Nanobody variants against a cell filamentation protein from Actinomycetota

The starting design is a 116-residue nanobody that rests all three CDRs and one framework residue against helices and loops of its target, a cell filamentation protein from Actinomycetota. Both the structures and the changes in binding described here come from computation, with nothing measured at the bench.

Target sequence: MTANPFQEPEGATPLSPEYVKGLMPTWVATRADLNAVEQENIARAIAWASANRGLSSLPSLMAERSIKMLHARMFADVWKWAGRYRQHDTNMGTNWPYISGQVRDLLEDVLVQVSDIENLPWSADELAVRFHHRLVVIHPFPNGNGRHSRLAADLLVQALGMPAFAWGSENLNRPGEARRAYLDALRTADNSYDYRPLTEFARS

Starting nanobody: EVQLVESGGGLVQPGRSLTLSCAASGFTFSDASMGWYRQAPGKQRELVAAIGTRGAYYADSVKGRFTISRDNAKNSIYLQMNSLRPEDTALYYCAASLDDDDFAYWGQGTQVTVSS

Co-folded model of the target and the binder:
């Protein structure tokens, strides 16, 4: 079986050979080529999500179909598996047969949290950042989970009446100080349940 | 119509082995996730093992003893159950997930009884 021909950045989950076979553009040969085609697809997905009234209402956004559709729109020009949950375990994320149930539980939890927000010690920003983090922990897709969860959280926080996050105002898919700060903030949330660094990063 | 037909259940002594089979029809088998669930009397149904297009998952209670496999040419999955214990006694169900959804399609079940 062919190994993944693309070098992955630090902290990324390597694609299995079966998922690498799902690459659609035949001219893509390098990591730089891949980043460029994904970046263009994601830009179109952001424009689509901003214009889609079905994603502006909280109940519609917090539907499992919408979460999968968002990933599909981000990656469908690049990957045959866009919008489909992974069917294997990695060194990260929940065991793959539980993905759908855990995503549904997360979405229901968010709806309850929003309905009870005056009794929570969280801002709308922190609520959306907590949603982002749980989605990262579930890790539903073969790849693109970081970019997908950040966009989903942007849509959520906008549905709560706040501006979209900036996420450090940098491309987090590339090595650098912003990516390291993001990963450190994720580890703080993982280890200490302290979401302040991640929330501050999301607005930076 | 989706159909899942289990076979291979029976009565066995502790420490022995059994192989369960599930023949599937009515969907594109090679794209589906397949699984084995079991339900003991008075207990909730639990996932035992699952197999996707590349990988397998096992519940902690069966790791090292059970092996799931698939044969896409025969539209079938199998569960090799070794070192059987009385607590493995249950009705075993084949299940399928067709479009990344939960396992929504189920067979009728095959009984496995482990008793001396």
């Amino acid at each position: 079986m062919t190994a993944n021909p693309f070098q992955e950045p630090e902290g990324a989950t390597p694609l299995s050979p079966e998922y690498v076979k799902g690459l659609m553009p035949t001219w893509v040969a390098t990591r730089a080529d891949l980043n460029a085609v994904e970046q263009e697809n994601i830009a179109r997905a952001i424009a689509w999500a901003s214009a889609n009234r079905g994603l502006s209402s909280l109940p519609s956004l917090m539907a499992e179909r919408s979460i999968k559709m968002l990933h599909a729109r981000m990656f469908a020009d690049v990957w045959k598996w866009a919008g489909r949950y992974r069917q294997h375990d990695t060194n990260m994320g929940t065991n793959w047969p539980y993905i759908s149930g855990q995503v549904r539980d997360l979405l229901e939890d968010v709806l309850v949290q929003v309905s009870d927000i005056e009794n929570l010690p969280w801002s709308a920003d922190e609520l959306a950042v907590r949603f982002h983090h749980r989605l990262v922990v579930i890790h539903p897709f073969p790849n693109g989970n970081g970019r997908h969860s950040r966009l989903a959280a942007d849509l959520l926080v906008q549905a709560l009446g706040m501006p979209a996050f900036a996420w450090g105002s940098e491309n987090l898919n590339r090595p650098g100080e912003a990516r390291r700060a993001y990963l450190d903030a994720l580890r703080t949330a993982d280890n200490s349940y302290d979401y302040r660094p991640l929330t501050e990063f999301a607005r930076s | 119509e989706v159909q899942l037909v289990e076979s291979g259940g029976g009565l066995v002594q502790p420490g022995r082995s059994l192989t369960l089979s599930c023949a599937a029809s009515g969907f594109t088998f090679s794209d589906a996730s397949m699984g084995w669930y079991r339900q003991a009397p008075g207990k909730q149904r639990e996932l035992v093992a699952a197999i996707g297009t590349r990988g397998a998952y096992y519940a902690d209670s069966v790791k090292g003893r059970f092996t799931i496999s698939r044969d896409n040419a025969k539209n079938s999955i199998y569960l090799q159950m070794n070192s059987l214990r009385p607590e493995d006694t249950a009705l075993y169900y084949c299940a399928a997930s067709l479009d990344d959804d939960d396992f929504a399609y189920w067979g009728q079940g095959t009984q496995v009884t482990v008793s001396s």

Residues are numbered sequentially along each chain, not by an antibody scheme. The binder's Leu47, Ala50 and Tyr57 together cover the target stretch from Asn95 to Tyr98. Nearby, binder Ser33 and the backbone of Thr53 hydrogen-bond to target Gln87, while binder Arg54 lies against target Glu18. In CDR3, a run of aspartates from Asp99 to Asp102 faces the target's Lys68, Arg84, Tyr85, Ser100 and Arg104.

The first trial puts tyrosine in place of the binder's Arg54, in CDR2, and predicted affinity is higher. Arginine rests on target Glu18, whereas tyrosine lies against both Glu18 and Tyr19, an added contact that may explain the gain. This variant becomes the current lead, on which further mutations are made.

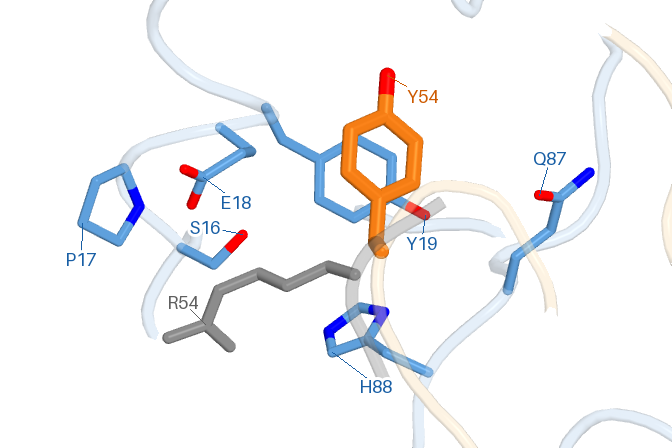
Tyrosine (orange) in place of binder Arg54 (gray), with target residues including Glu18 and Tyr19 in blue. Each close-up shows one of several predicted models, with close polar atoms joined by dashes; the text counts only contacts that most of the models share.

With leucine in place of Ile51 in CDR2, predicted binding is weaker. Either side chain only grazes target Trp96, so the contacts do not explain the loss. Isoleucine stays.

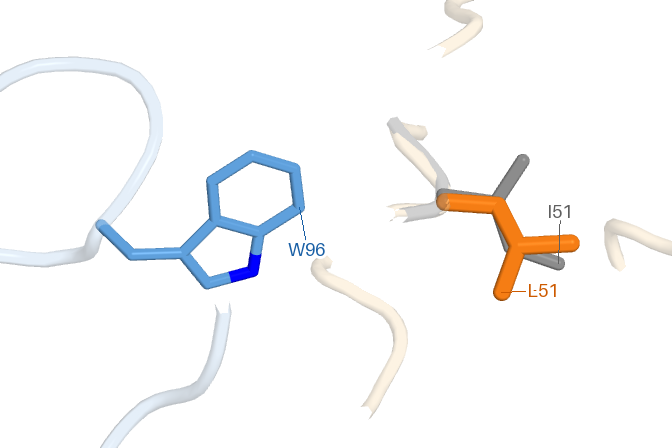
Leucine in place of binder Ile51, with target Trp96.

Serine in place of Gly55, also in CDR2, leaves predicted affinity about the same. Glycine brushes target Gln87 and Trp96, while serine hydrogen-bonds to the Gln87 backbone. A hydrogen bond from binder Tyr57 to target Tyr98 disappears, perhaps offsetting the new one, and the mutation is not kept.

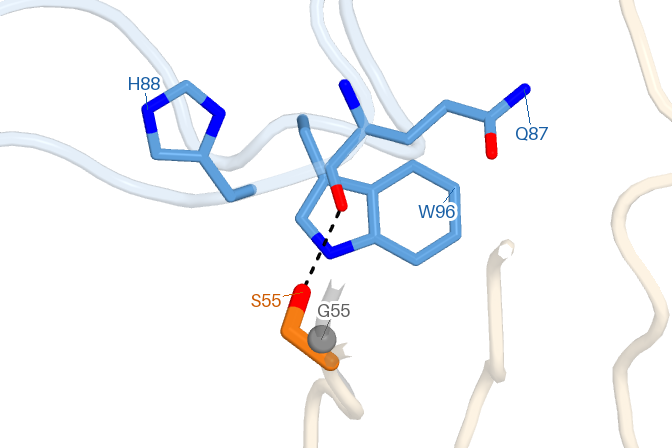
Serine in place of binder Gly55, with target Gln87, His88 and Trp96.

Asparagine in place of Asp100 in CDR3 makes predicted binding stronger. In the current lead, the aspartate forms a salt bridge with target Lys68. Asparagine instead hydrogen-bonds to that lysine through both side chain and backbone, lies against target Arg84 and Tyr85, and bonds to the Tyr85 backbone. An amide can donate as well as accept hydrogen bonds, which may suit this spot better than a charge. The mutation is carried forward.

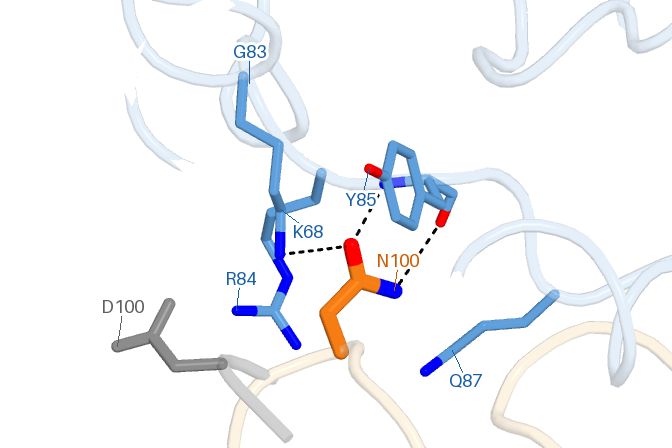
Asparagine in place of binder Asp100, with the old binder overlaid on the new pose beside target Lys68, Arg84 and Tyr85.

Predicted affinity is far lower with threonine in place of Phe103 in CDR3. The phenylalanine has only a glancing contact with target Pro97, and the variant cannot be placed reliably on the target. The ring may support the shape of CDR3, though the contacts do not establish this. It remains in the current lead.

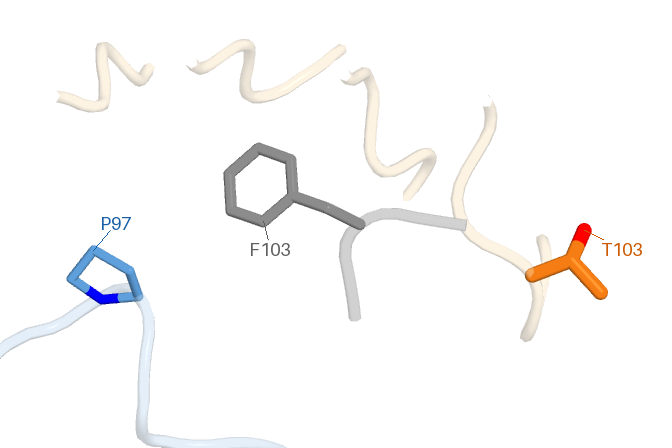
Threonine in place of binder Phe103, overlaid on the earlier design's pose near target Pro97.

The next trial has asparagine in place of Tyr57 in CDR2, and predicted binding is much weaker. Tyrosine spreads across target Asn95, Trp96, Pro97 and Tyr98, a ring-rich surface that a small amide probably cannot cover. No dependable arrangement emerges for the variant, which is dropped.

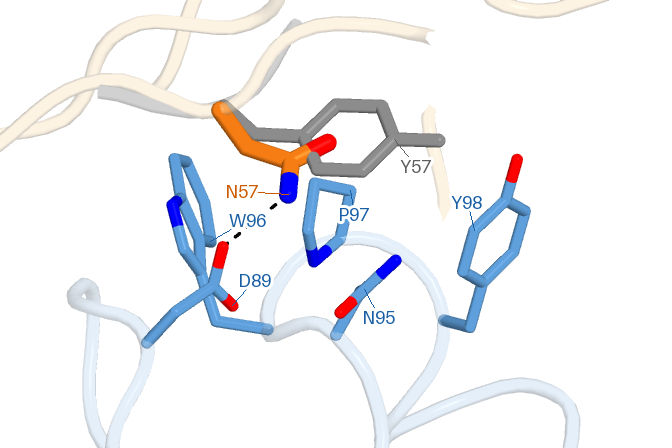
Asparagine in place of binder Tyr57, with target Asp89 and Asn95 through Tyr98.

Asparagine in place of Ala50 in CDR2 gives far lower predicted affinity. Alanine's methyl group sits against target Trp96 and Pro97, where a larger polar group may not fit. The variant's position on the target is uncertain, and alanine is retained.

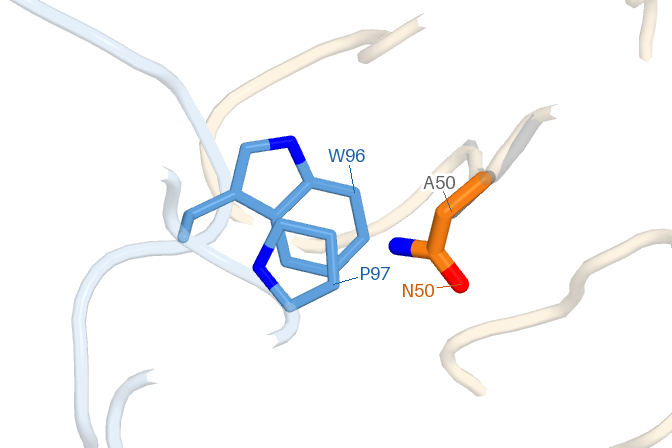
Asparagine in place of binder Ala50, overlaid on the earlier design's pose near target Trp96 and Pro97.

In CDR1, tyrosine in place of Ser33 leads to weaker predicted binding. Serine hydrogen-bonds to target Gln87 and touches Trp96; tyrosine leans on both but makes no such bond. Binder Thr53 also loses a hydrogen bond to Gln87, and extra packing by binder Tyr54, Asn100 and Asp102 apparently fails to compensate. Serine stays.

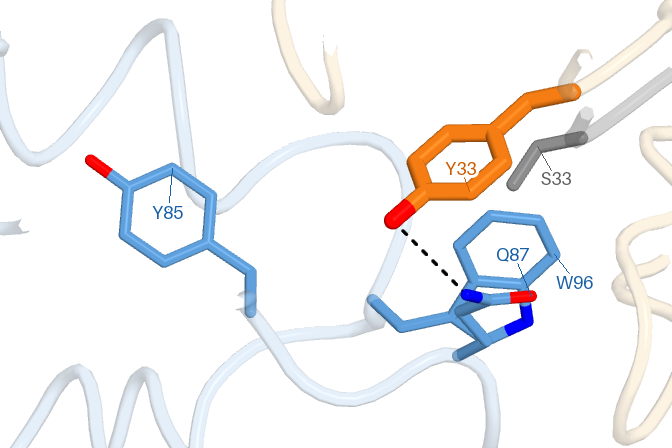
Tyrosine in place of binder Ser33, with target Tyr85, Gln87 and Trp96.

Lysine in place of the binder's Tyr54 has little effect on predicted affinity. It gives up the contact with target Glu18 but keeps the one with Tyr19, suggesting that an aromatic ring is not required here. The current lead is unchanged.

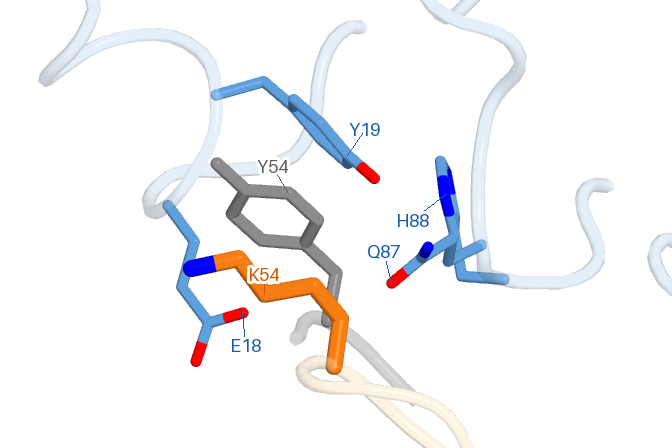
Lysine in place of binder Tyr54, with target Glu18, Tyr19, Gln87 and His88.

With threonine in place of the binder's Tyr57, predicted binding is far weaker. Threonine still meets target Trp96 and Pro97 and adds a hydrogen bond to Asp89, but no longer covers Asn95 or Tyr98. New packing of binder Asp102 against target Arg104, and of binder Phe103 against Trp96, does not rescue the variant, and it is set aside.

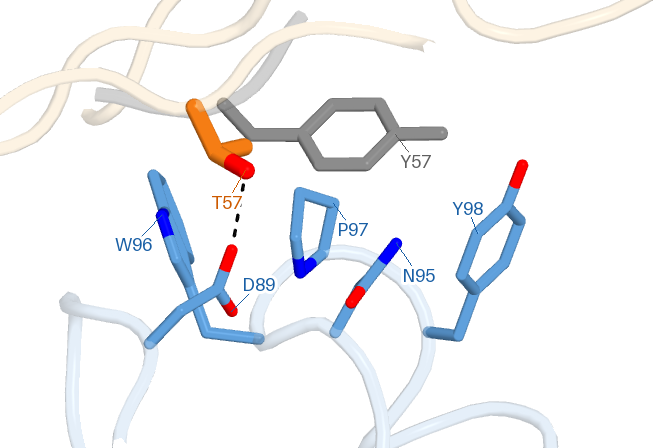
Threonine in place of binder Tyr57, with target Asp89 and Asn95 through Tyr98.

A trial of serine in place of the same Tyr57 yields much lower predicted affinity. Like threonine, serine bonds to target Asp89 and touches Trp96 and Pro97 while losing Asn95 and Tyr98. Broad coverage seems to be worth more here than that hydrogen bond, and tyrosine is kept.

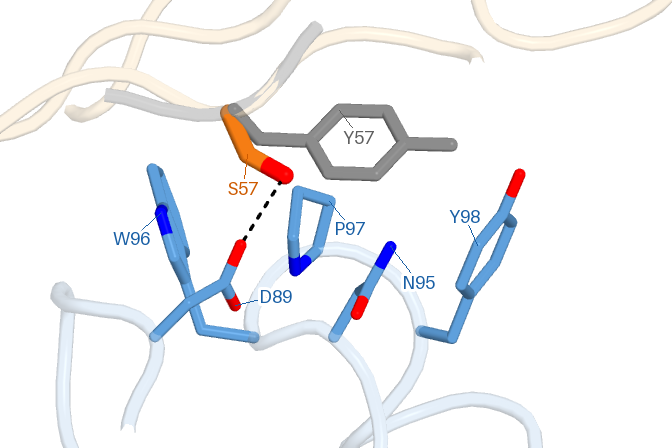
Serine in place of binder Tyr57, with target Asp89 and Asn95 through Tyr98.

Tryptophan in place of the binder's Ala50 makes predicted binding much weaker, and the variant, which has no trustworthy placement, is discarded. Since both a polar amide and a large aromatic fare badly where alanine meets target Trp96 and Pro97, size is the likelier problem than polarity.

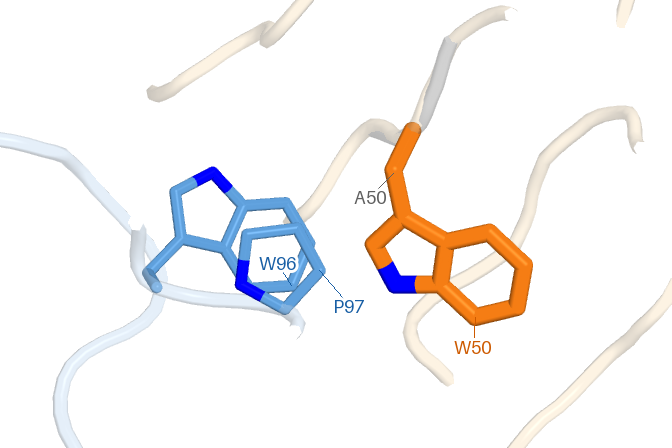
Tryptophan in place of binder Ala50, overlaid on the earlier design's pose near target Trp96 and Pro97.

With arginine in place of Asp101 in CDR3, predicted affinity is higher. Aspartate pairs with target Lys68 but also sits near the like charge of target Glu64. Arginine lies along Glu64 and forms a salt bridge with it, probably turning repulsion into attraction. The gain comes despite the loss of the Lys68 pairing and of a backbone hydrogen bond from binder Asp99 to that lysine. Arg101 joins the current lead.

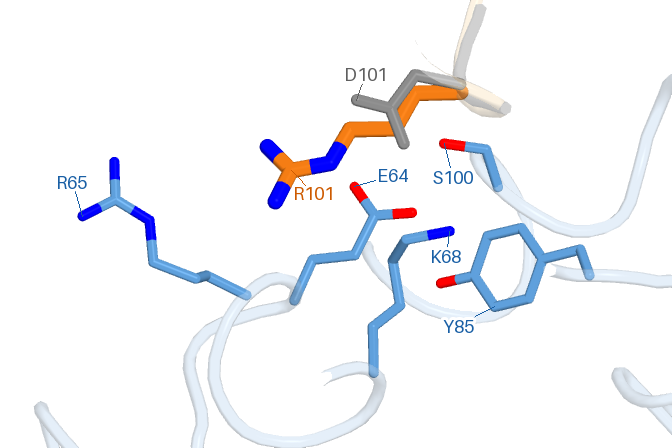
Arginine in place of binder Asp101, with target Glu64, Arg65 and Lys68.

Arginine in place of the binder's Ala50 results in far weaker predicted binding and is not adopted. The modelled complex is too uncertain to show new contacts, but a long, charged side chain plausibly overfills the space alanine occupies beside target Trp96 and Pro97.

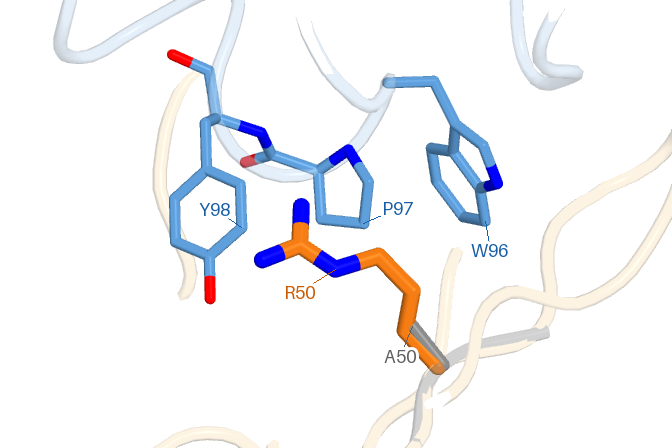
Arginine in place of binder Ala50, overlaid on the earlier design's pose near target Trp96, Pro97 and Tyr98.

Aspartate in place of the binder's Tyr54 leaves predicted binding roughly level. In the current lead, tyrosine touches target Glu18, Tyr19 and Gln87. Aspartate keeps only Tyr19, and binder Thr53 loses a hydrogen bond to Gln87. Tyrosine, lysine and aspartate all rest on Tyr19 whereas the original arginine does not, so that contact may matter more than charge. Tyrosine stays.

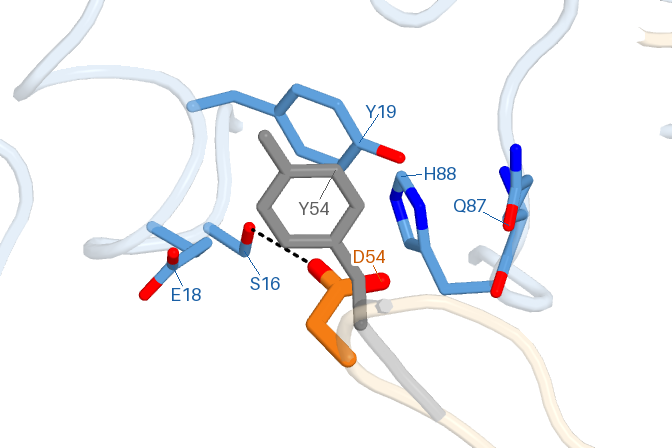
Aspartate in place of binder Tyr54, with target Glu18, Tyr19 and Gln87.

For alanine in place of the binder's Ser33, predicted affinity is essentially unchanged. Alanine keeps the contact with target Trp96 but cannot make serine's hydrogen bond to Gln87, and the backbone bond between binder Gly55 and target Gln87 also goes. Those bonds appear dispensable, although the current lead retains serine.

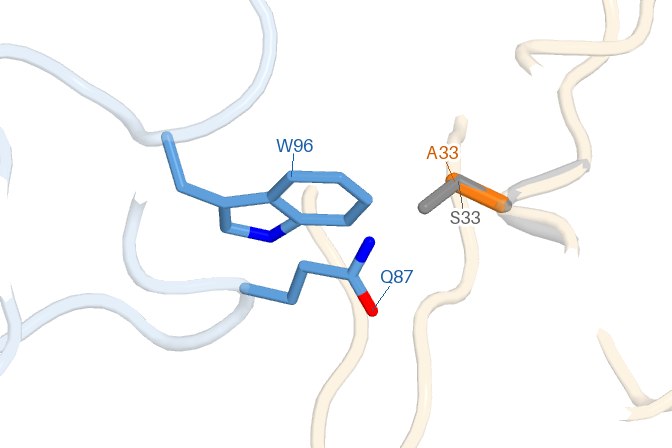
Alanine in place of binder Ser33, with target Gln87 and Trp96.

Methionine in place of the binder's Ser33 gives about the same predicted binding and is not carried forward. It trades serine's hydrogen bond for packing against target Gln87 and still touches Trp96. Binder Thr53 loses a hydrogen bond to Gln87, and binder Asn100 its backbone bond to target Lys68. Tyrosine makes similar contacts here yet fares worse, perhaps because its rigid ring is harder to accommodate than a flexible chain.

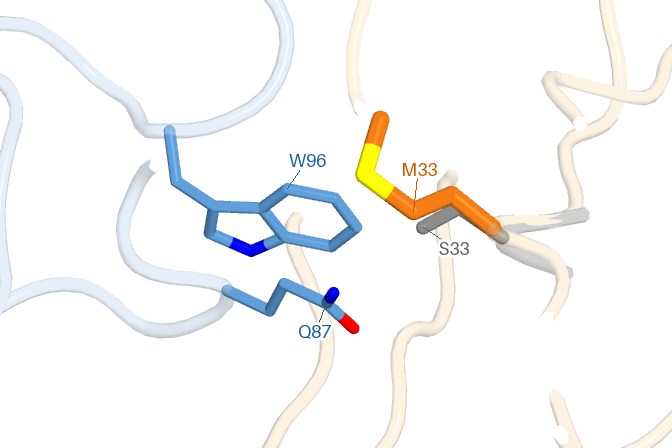
Methionine in place of binder Ser33, with target Gln87 and Trp96.

The best design overall has tyrosine in place of Arg54, asparagine in place of Asp100 and arginine in place of Asp101. Its predicted affinity is far higher than that of the starting design, and its interface is modelled with confidence.

Final nanobody: EVQLVESGGGLVQPGRSLTLSCAASGFTFSDASMGWYRQAPGKQRELVAAIGTYGAYYADSVKGRFTISRDNAKNSIYLQMNSLRPEDTALYYCAASLDNRDFAYWGQGTQVTVSS

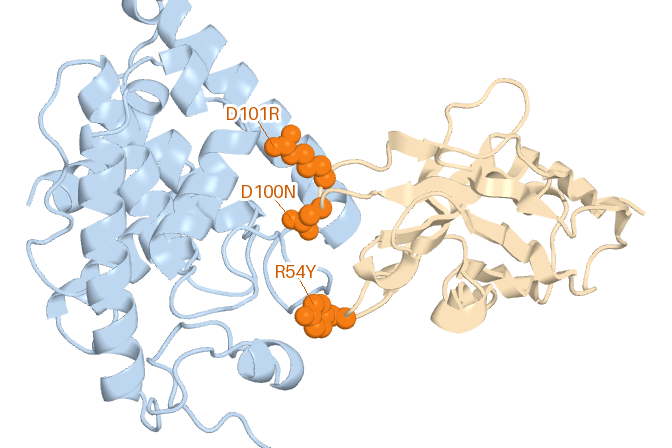
The whole final complex, with the target in pale blue, the binder in pale orange and the side chains that differ from the start as orange spheres.

Against this target, the predictions favor a close fit over the stretch from Asn95 to Tyr98, supplied by a small alanine at binder position 50 and a broad tyrosine ring at 57, with the untested Leu47 alongside. In CDR3 they favor a neutral amide at 100 to meet target Lys68, Arg84 and Tyr85, and a positive side chain at 101 opposite target Glu64. Binder Asp102, which no trial varies, pairs with target Arg104. Binder position 54 accepts varied side chains that reach target Tyr19, and position 33 accepts small or flexible ones. The changes to avoid in the binder are larger residues at 50, small polar ones at 57, tyrosine at 33, leucine at 51 and threonine at 103, the last two showing that residues with little direct contact can still matter to predicted binding.